# Design review: a nanobody against an SCP2 domain-containing protein

Target, an SCP2 domain-containing protein from Actinomycetes: MTERFEAGSEQWMSALREVVEETLKGVDVTGVQVAFYEEYLNPPAHLLAHGETTLTWHVEIGEKAVAIGPGRVADPTFWIEADYEGVLRLVRALSTDPALPEIVRDLETKGRLRSFGDRSKLPPRIAAALVTMHDEIAKRTK

Starting nanobody, numbered sequentially: DVQLVESGGGLVQPGGSLRLSCAASESTGYYKGAAWYRQGPGEQRELVAVIIIYFPPNYADSVKGRFTISRDNAKNMVYLLMSNLRPEDTAVYYCNRGKKGPWGQGTQVTVSS

Structure prediction before any mutation:
Amino acid sequence: MTERFEAGSEQWMSALREVVEETLKGVDVTGVQVAFYEEYLNPPAHLLAHGETTLTWHVEIGEKAVAIGPGRVADPTFWIEADYEGVLRLVRALSTDPALPEIVRDLETKGRLRSFGDRSKLPPRIAAALVTMHDEIAKRTK
Amino acid sequence: DVQLVESGGGLVQPGGSLRLSCAASESTGYYKGAAWYRQGPGEQRELVAVIIIYFPPNYADSVKGRFTISRDNAKNMVYLLMSNLRPEDTAVYYCNRGKKGPWGQGTQVTVSS
Repeated sequence: MTERFEAGSEQWMSALREVVEETLKGVDVTGVQVAFYEEYLNPPAHLLAHGETTLTWHVEIGEKAVAIGPGRVADPTFWIEADYEGVLRLVRALSTDPALPEIVRDLETKGRLRSFGDRSKLPPRIAAALVTMHDEIAKRTK
Repeated sequence: DVQLVESGGGLVQPGGSLRLSCAASESTGYYKGAAWYRQGPGEQRELVAVIIIYFPPNYADSVKGRFTISRDNAKNMVYLLMSNLRPEDTAVYYCNRGKKGPWGQGTQVTVSS
């Protein structure tokens, strides 16, 4: 049985790190250099770092390591802005959730999730691996 | 796991086009992501295209500019539009949610020279 954590909490970030690292284990990262961050608007106040008004976290994928942590990265390949409550519905939903079509439609059509930068620079083999991690993250999210 | 069913393959001349479809069984989703793979005669299965939420489509170098992956959330469908087909695109095409199996029957695309 997998323990669940509040999205954006330190414990959730540790779980996310474990999932991403396991997902990318065995994936060829030769020549990969990608960094991105996600910014969640209007999160619960207790999730905010001192002096911050949004919740941010980042991923860096390179030949030597995957790094995941709080905050933005400089010169990201891409980044995502999303409403915390809206993206939480997506993050906690399993791929088999019958509400998922509505959740995705709401995010895309109401501007509750926006993307910036050049997401096409994510190598296809990395993108394919990341598809598989979404349900594992959902299982660990309150 | 969800059963995915591929369709839309066929015989086509070089330079032609085909649209492949990938359907999940009822009440299951792959809106978070899906991928197309192909396996040519005597070849290893290779990744062709990926679509996931948050990310634009990603393509293998061999098909960039010729193939387009898309999805229709209302119909719970993923498509692969293949244009300017070449004999080397001849393969059985498979879709899934980014896993390396289990594989369905696939759909055969044959580009005759």

All structures and outcomes here are predictions from a structural model, plausible but unverified by measurement.

## CDR1 and the CDR2 loop

Binding is evaluated for the binder substitutions Lys32 to Ser and Tyr54 to Arg, which together help predicted binding. Lys32 hydrogen-bonds to the target backbone at Leu90 and Ala93, whereas the shorter Ser32 bonds to it at Ser95. Arg54 trades target Ile80 for Val104 and keeps a backbone hydrogen bond to target Arg119, despite their like charges. Neither substitution can be credited alone, and this variant becomes the parent.

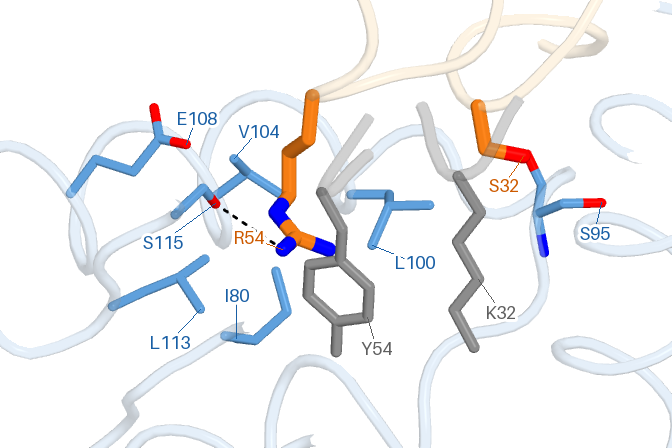
Tyr54 to Arg and Lys32 to Ser (old side chains gray, new orange), with target Ile80, Ser95 and Val104 in blue. Throughout, dashed lines are the polar contacts of just the one model drawn; the description keeps to bonds found in a majority of the models.

With Ile53 to Val and Phe55 to Ile, predicted binding comes out far weaker than for the parent. In the parent, Ile53 rests on target Leu100, Pro101 and Val104, and Phe55 on target Phe78, Arg119, Leu122 and Leu130. Smaller side chains may underfill these largely hydrophobic patches, though the variant cannot be placed reliably.

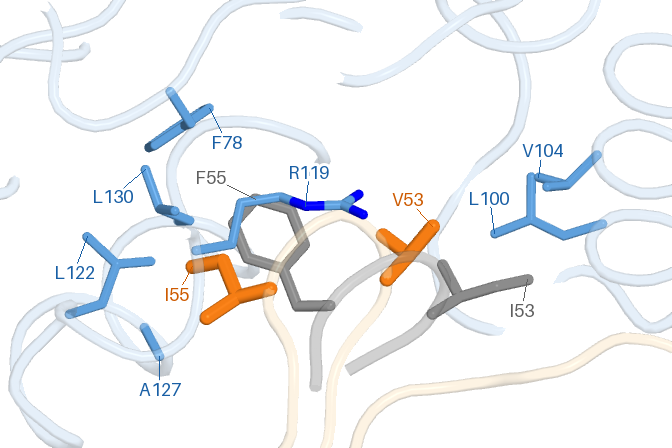
Ile53 to Val and Phe55 to Ile on the parent's pose, with target Phe78, Val104 and Leu122.

A variant with Gly29 to Leu and Ser32 to Glu is predicted to bind about as strongly as the parent, which is retained. Leu29 only grazes target Ser95. Glu32 adds packing on target Val131, Thr132 and His134, but loses serine's hydrogen bond and approaches the negative target Asp135, so the effects may cancel.

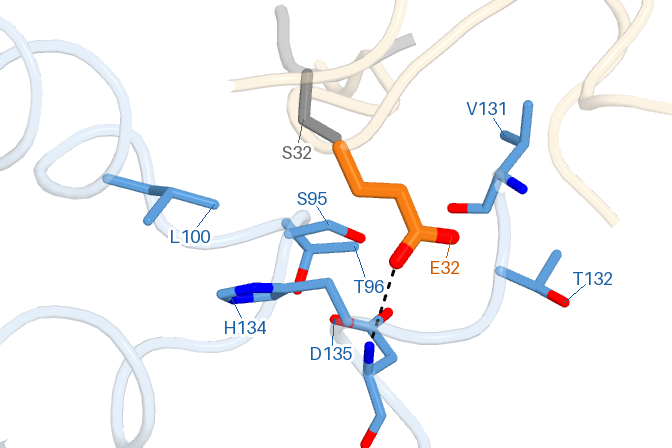
Ser32 to Glu, with target Ser95, His134 and Asp135.

Swapping in Phe55 to Trp and Asn58 to Thr is expected to leave a far weaker binder. No dependable pose emerges. Tryptophan may be too bulky beside target Phe78, and threonine may miss the hydrogen bond from Asn58 to the backbone of target Leu122.

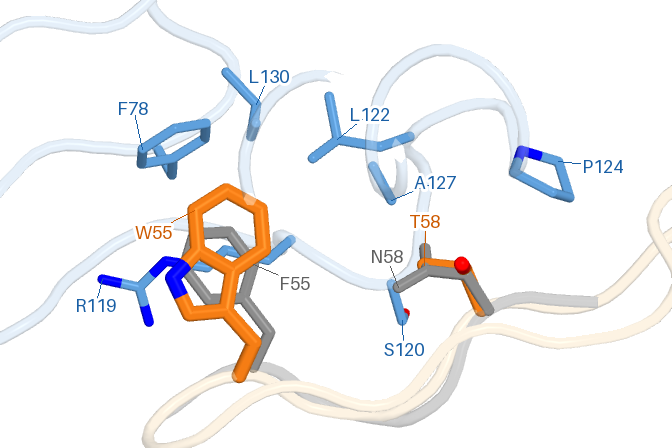
Asn58 to Thr and Phe55 to Trp, with target Phe78, Leu122 and Pro124.

Think of Thr28 to Ile with Asn58 to Gly as a predicted upgrade to binding. Ile28 stays peripheral, and Gly58 gives up the hydrogen bond to target Leu122. The pose shifts, however: binder Tyr30 gains a backbone-to-backbone hydrogen bond with target Ser95 and packs against target Leu100 and Val104, which binder Ile53 releases. Removing the side chain at 58 may permit this reseating. The variant becomes the parent.

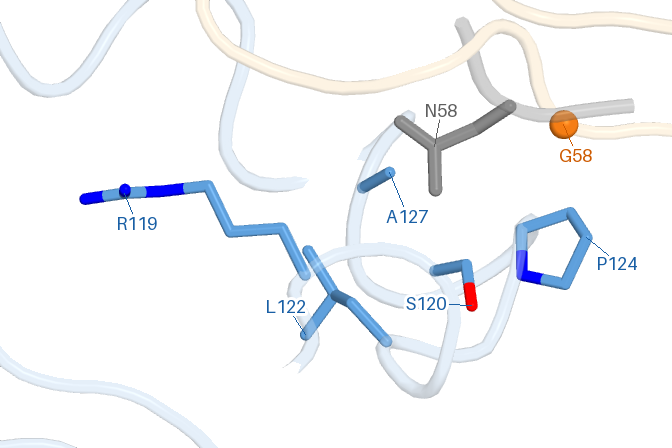
Asn58 to Gly, with target Leu122, Pro124 and Ala127.

## The aromatic contacts and the patch around target Pro124

When Tyr30 to Glu and Gly58 to Arg are introduced into the parent, predicted binding is greatly weakened. Without a trustworthy pose, the cause is inferred. Glutamate puts charge where the ring covers target Leu100, Pro101 and Val104, while arginine may crowd target Pro124.

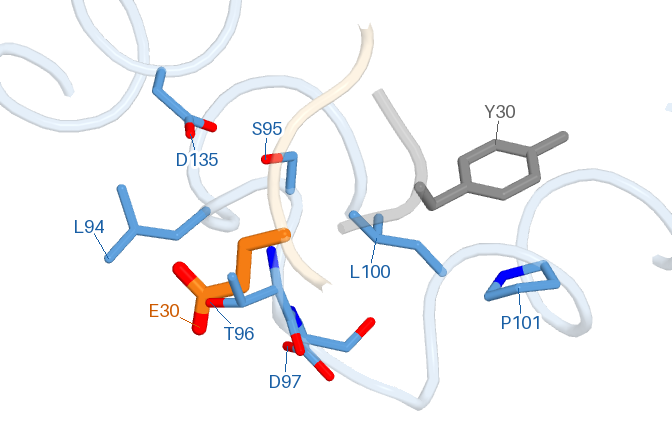
Tyr30 to Glu on the parent's pose, with target Ser95, Leu100 and Pro101.

Binding is evaluated for Phe55 to Gln and Pro56 to Glu, which hurt it in the model. Gln55 keeps target Arg119 but loses target Phe78 and Leu122, and Glu56 loses proline's packing on target Arg119 and Ser120. Flexible polar side chains seem poor substitutes for these rings.

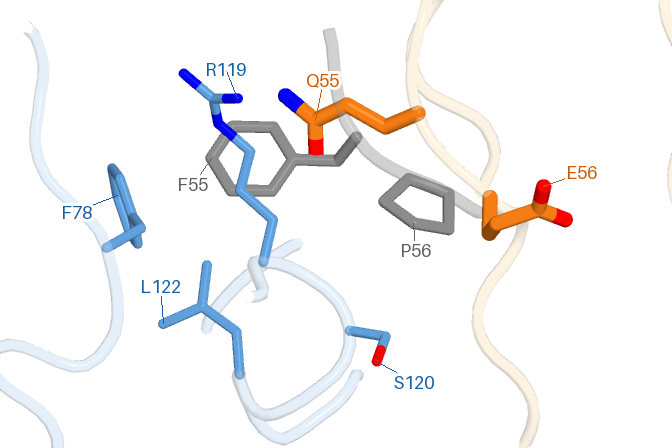
Phe55 to Gln and Pro56 to Glu, with target Phe78, Arg119, Ser120 and Leu122.

With Tyr31 to Ser and Gly58 to Asn, computed binding comes out far weaker than for the parent. The binding mode is uncertain, but serine probably cannot span target Leu100, Val104 and His134 as Tyr31 does. Restoring Asn58 may also oppose the shifted pose.

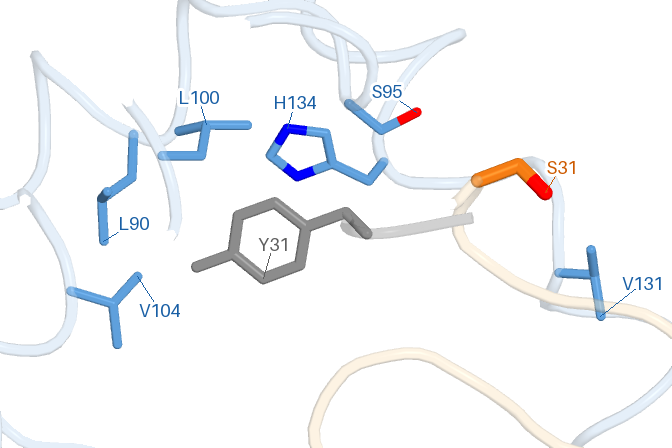
Tyr31 to Ser on the parent's pose, with target Leu100, Val104 and His134.

A variant with Val50 to Ile and Tyr59 to Ile is predicted to bind far more weakly than the parent. It has no reliable placement. Val50 already sits against target Pro124, Ala127 and Ala128, perhaps leaving no spare room. Tyr59 only brushes target Pro124, so its contacts explain little.

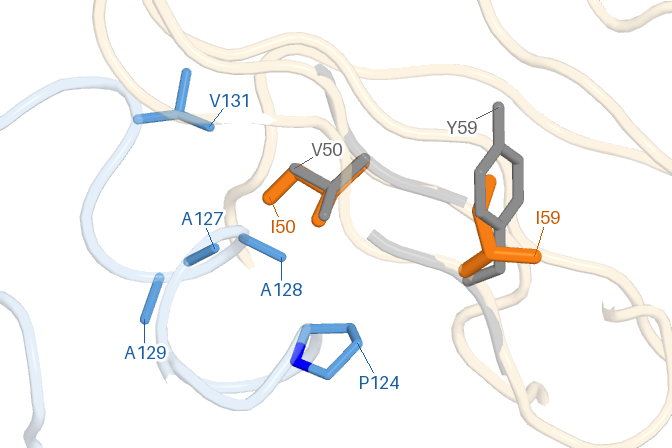
Val50 to Ile and Tyr59 to Ile on the parent's pose, with target Pro124, Ala127 and Ala128.

Swapping in Gly29 to Leu and Gly58 to Ala leaves a much weaker binder in the model. Leu29 finds no lasting contact, while Ala58 packs against target Pro124 and binder Val50 loses that contact. Binder Tyr30 loses both target Leu100 and its hydrogen bond to target Ser95. Leu29 appears in the earlier neutral variant, which casts suspicion on Ala58, although that parent has a different pose.

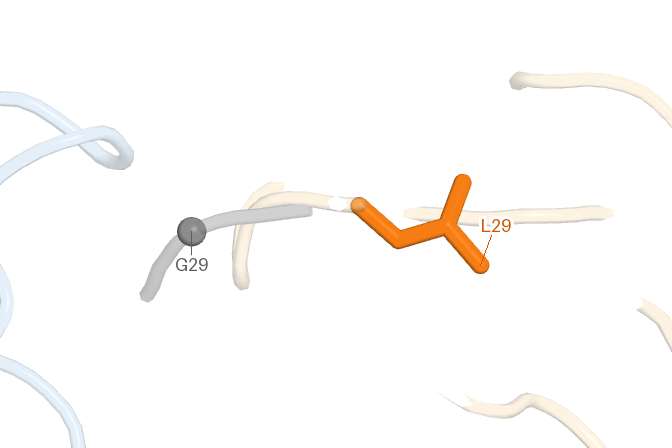
Gly29 to Leu, with the parent laid onto the variant's pose.

## Around target Val131, with CDR2 and CDR3

Think of Tyr31 to Ser with Gly33 to Tyr as a large downgrade to predicted binding. The model settles on no clear pose. The variant removes Tyr31's packing ring and adds a ring where Gly33 skims target Val131, possibly crowding that spot.

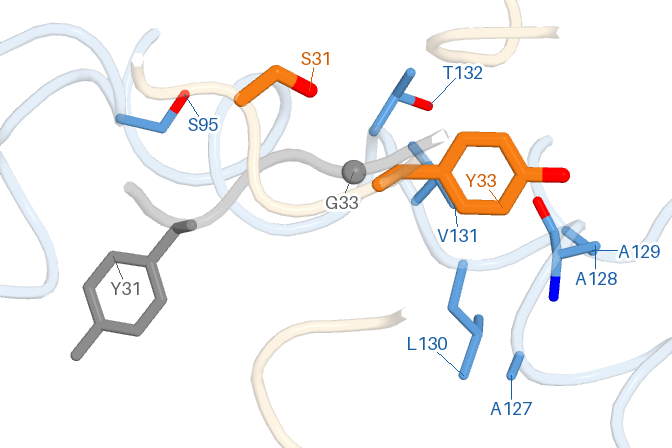
Tyr31 to Ser and Gly33 to Tyr on the parent's pose, with target Ser95 and Val131.

When Gly29 to Ala and Gly33 to Phe are introduced, modelled binding is sharply weakened. The pose is again uncertain, this time with Tyr31 intact. Both glycines make little contact, so their value may lie in leaving space or allowing backbone angles that other residues resist.

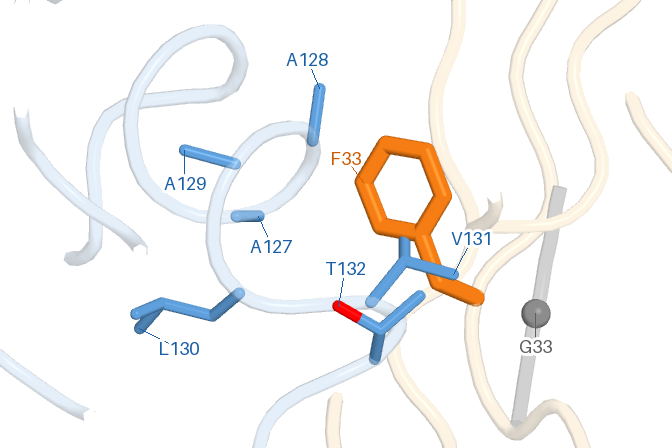
Gly33 to Phe on the parent's pose, with target Ala128, Val131 and Thr132.

Binding is evaluated for Gly29 to Ile and Phe55 to Asn, which are predicted to hurt it. Ile29 makes no stable contact. Like Gln55, Asn55 keeps target Arg119 but loses target Phe78 and Leu122, again suggesting that this patch prefers a hydrophobic ring.

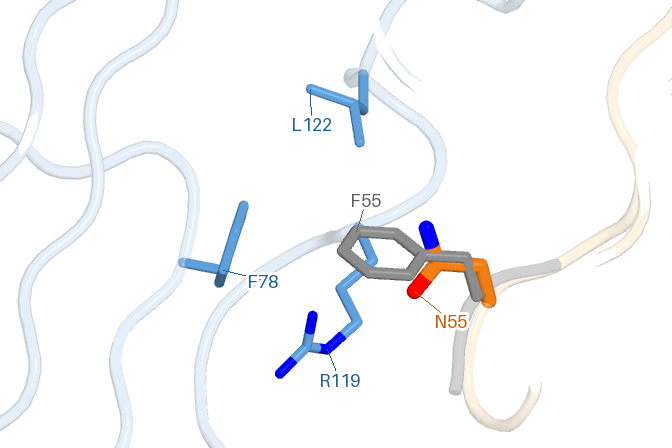
Phe55 to Asn, with target Phe78, Arg119 and Leu122.

With Gly33 to Ala and Arg54 to Ser, predicted binding comes out far weaker than for the parent. No convincing pose results, even though serine removes a like charge near target Arg119. A mere methyl at binder position 33 may be too much beside target Val131, but the two effects cannot be separated.

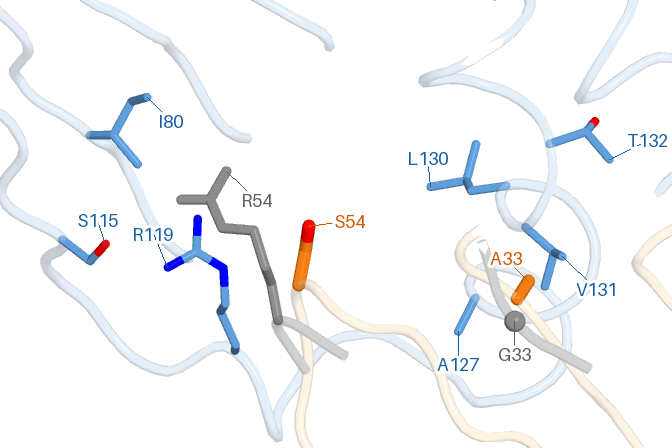
Arg54 to Ser and Gly33 to Ala on the parent's pose, with target Arg119 and Val131.

A variant with Val50 to Trp and Gly98 to Tyr is expected to bind far more weakly than the parent. Its placement is unresolved. Both substitutions put large rings where small residues face target Ala128, which may hold the binder away from that helix.

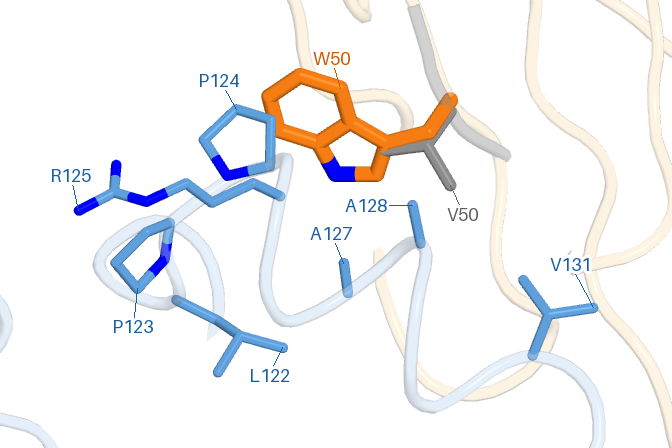
Val50 to Trp on the parent's pose, with target Pro124, Ala127 and Ala128.

Swapping in Gly33 to Tyr and Lys99 to Gln is predicted to leave a much weaker binder. There is no firm pose to inspect. Bulk at 33 is again suspect, and glutamine may forfeit Lys99's hydrogen bonds to the target backbone at Glu22, Thr23 and Lys25.

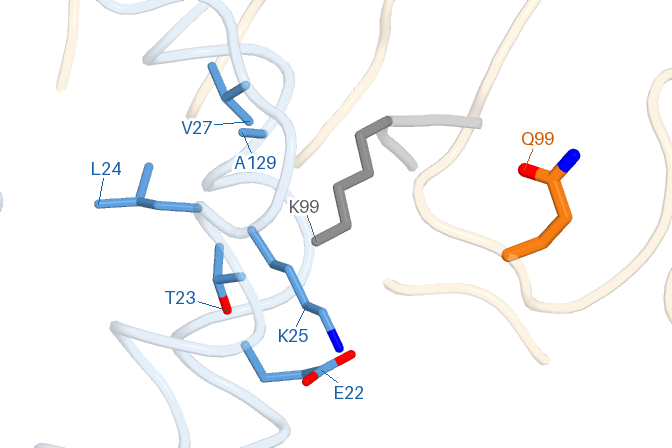
Lys99 to Gln on the parent's pose, with target Glu22, Thr23 and Lys25.

Think of Ile52 to Asp with Gly98 to Asn as an upgrade to modelled binding. Asp52 gives up isoleucine's packing on target Ala127 and Val131, and Asn98 only grazes target Val131 and Thr132, so direct contacts do not explain the gain. Binder Arg54 acquires a hydrogen bond to the backbone of target Leu130, which may contribute, although binder Tyr31 loses target Leu100. This variant becomes the parent.

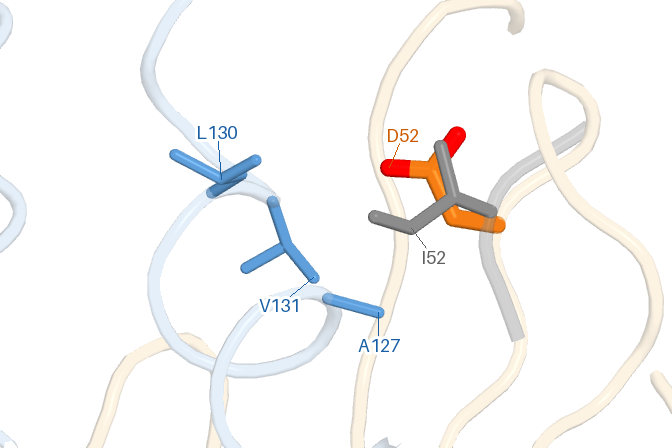
Ile52 to Asp, with target Ala127, Leu130 and Val131.

When Ile53 to Val and Arg54 to Leu are introduced, predicted binding is greatly weakened. Both new residues pack against target Leu90, and Val53 also meets target Val104. However, Arg54's hydrogen bonds to target Arg119 and Leu130 disappear, along with some CDR1 packing and the salt bridge from binder Lys100 to target Glu22. The added hydrophobic contact apparently cannot repay these losses.

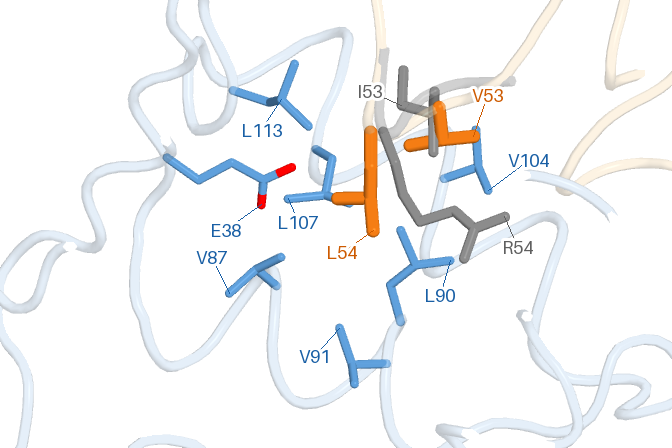
Arg54 to Leu and Ile53 to Val, with the parent laid onto the variant's pose beside target Leu90 and Val104.

## The whole interface

The best design carries Thr28 to Ile, Lys32 to Ser, Ile52 to Asp, Tyr54 to Arg, Asn58 to Gly and Gly98 to Asn. It is predicted to bind far better than the starting nanobody, through a confidently modelled interface.

Final sequence: DVQLVESGGGLVQPGGSLRLSCAASESIGYYSGAAWYRQGPGEQRELVAVIDIRFPPGYADSVKGRFTISRDNAKNMVYLLMSNLRPEDTAVYYCNRNKKGPWGQGTQVTVSS

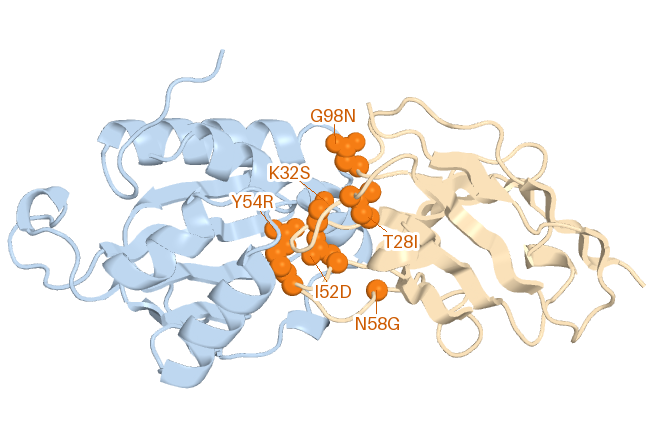
The final complex, with the target pale blue, the binder pale orange and side chains that differ from the start as orange spheres.

Because substitutions come in pairs, preferences at single positions are inferences. The predictions favor aromatic rings at three binder positions: Tyr30 and Tyr31 over target Leu90, Leu100, Pro101, Val104 and His134, and Phe55 against target Phe78, Arg119 and Leu122, with binder Pro56 alongside. They also favor hydrogen bonds to the target backbone, from binder Ser32 to target Val131 and from binder Arg54 to target Leu130. Binder Leu47 and Val50 cover the target helix from Pro124 to Ala128, while binder Lys100 pairs with target Glu22.

The predictions favor keeping glycine at binder positions 33 and 58, and accept the polar pair Asp52 and Asn98. They argue against enlarging Val50, removing the CDR1 rings, replacing Phe55 with a polar, smaller or larger residue, and trading Arg54's hydrogen bonds for hydrophobic packing.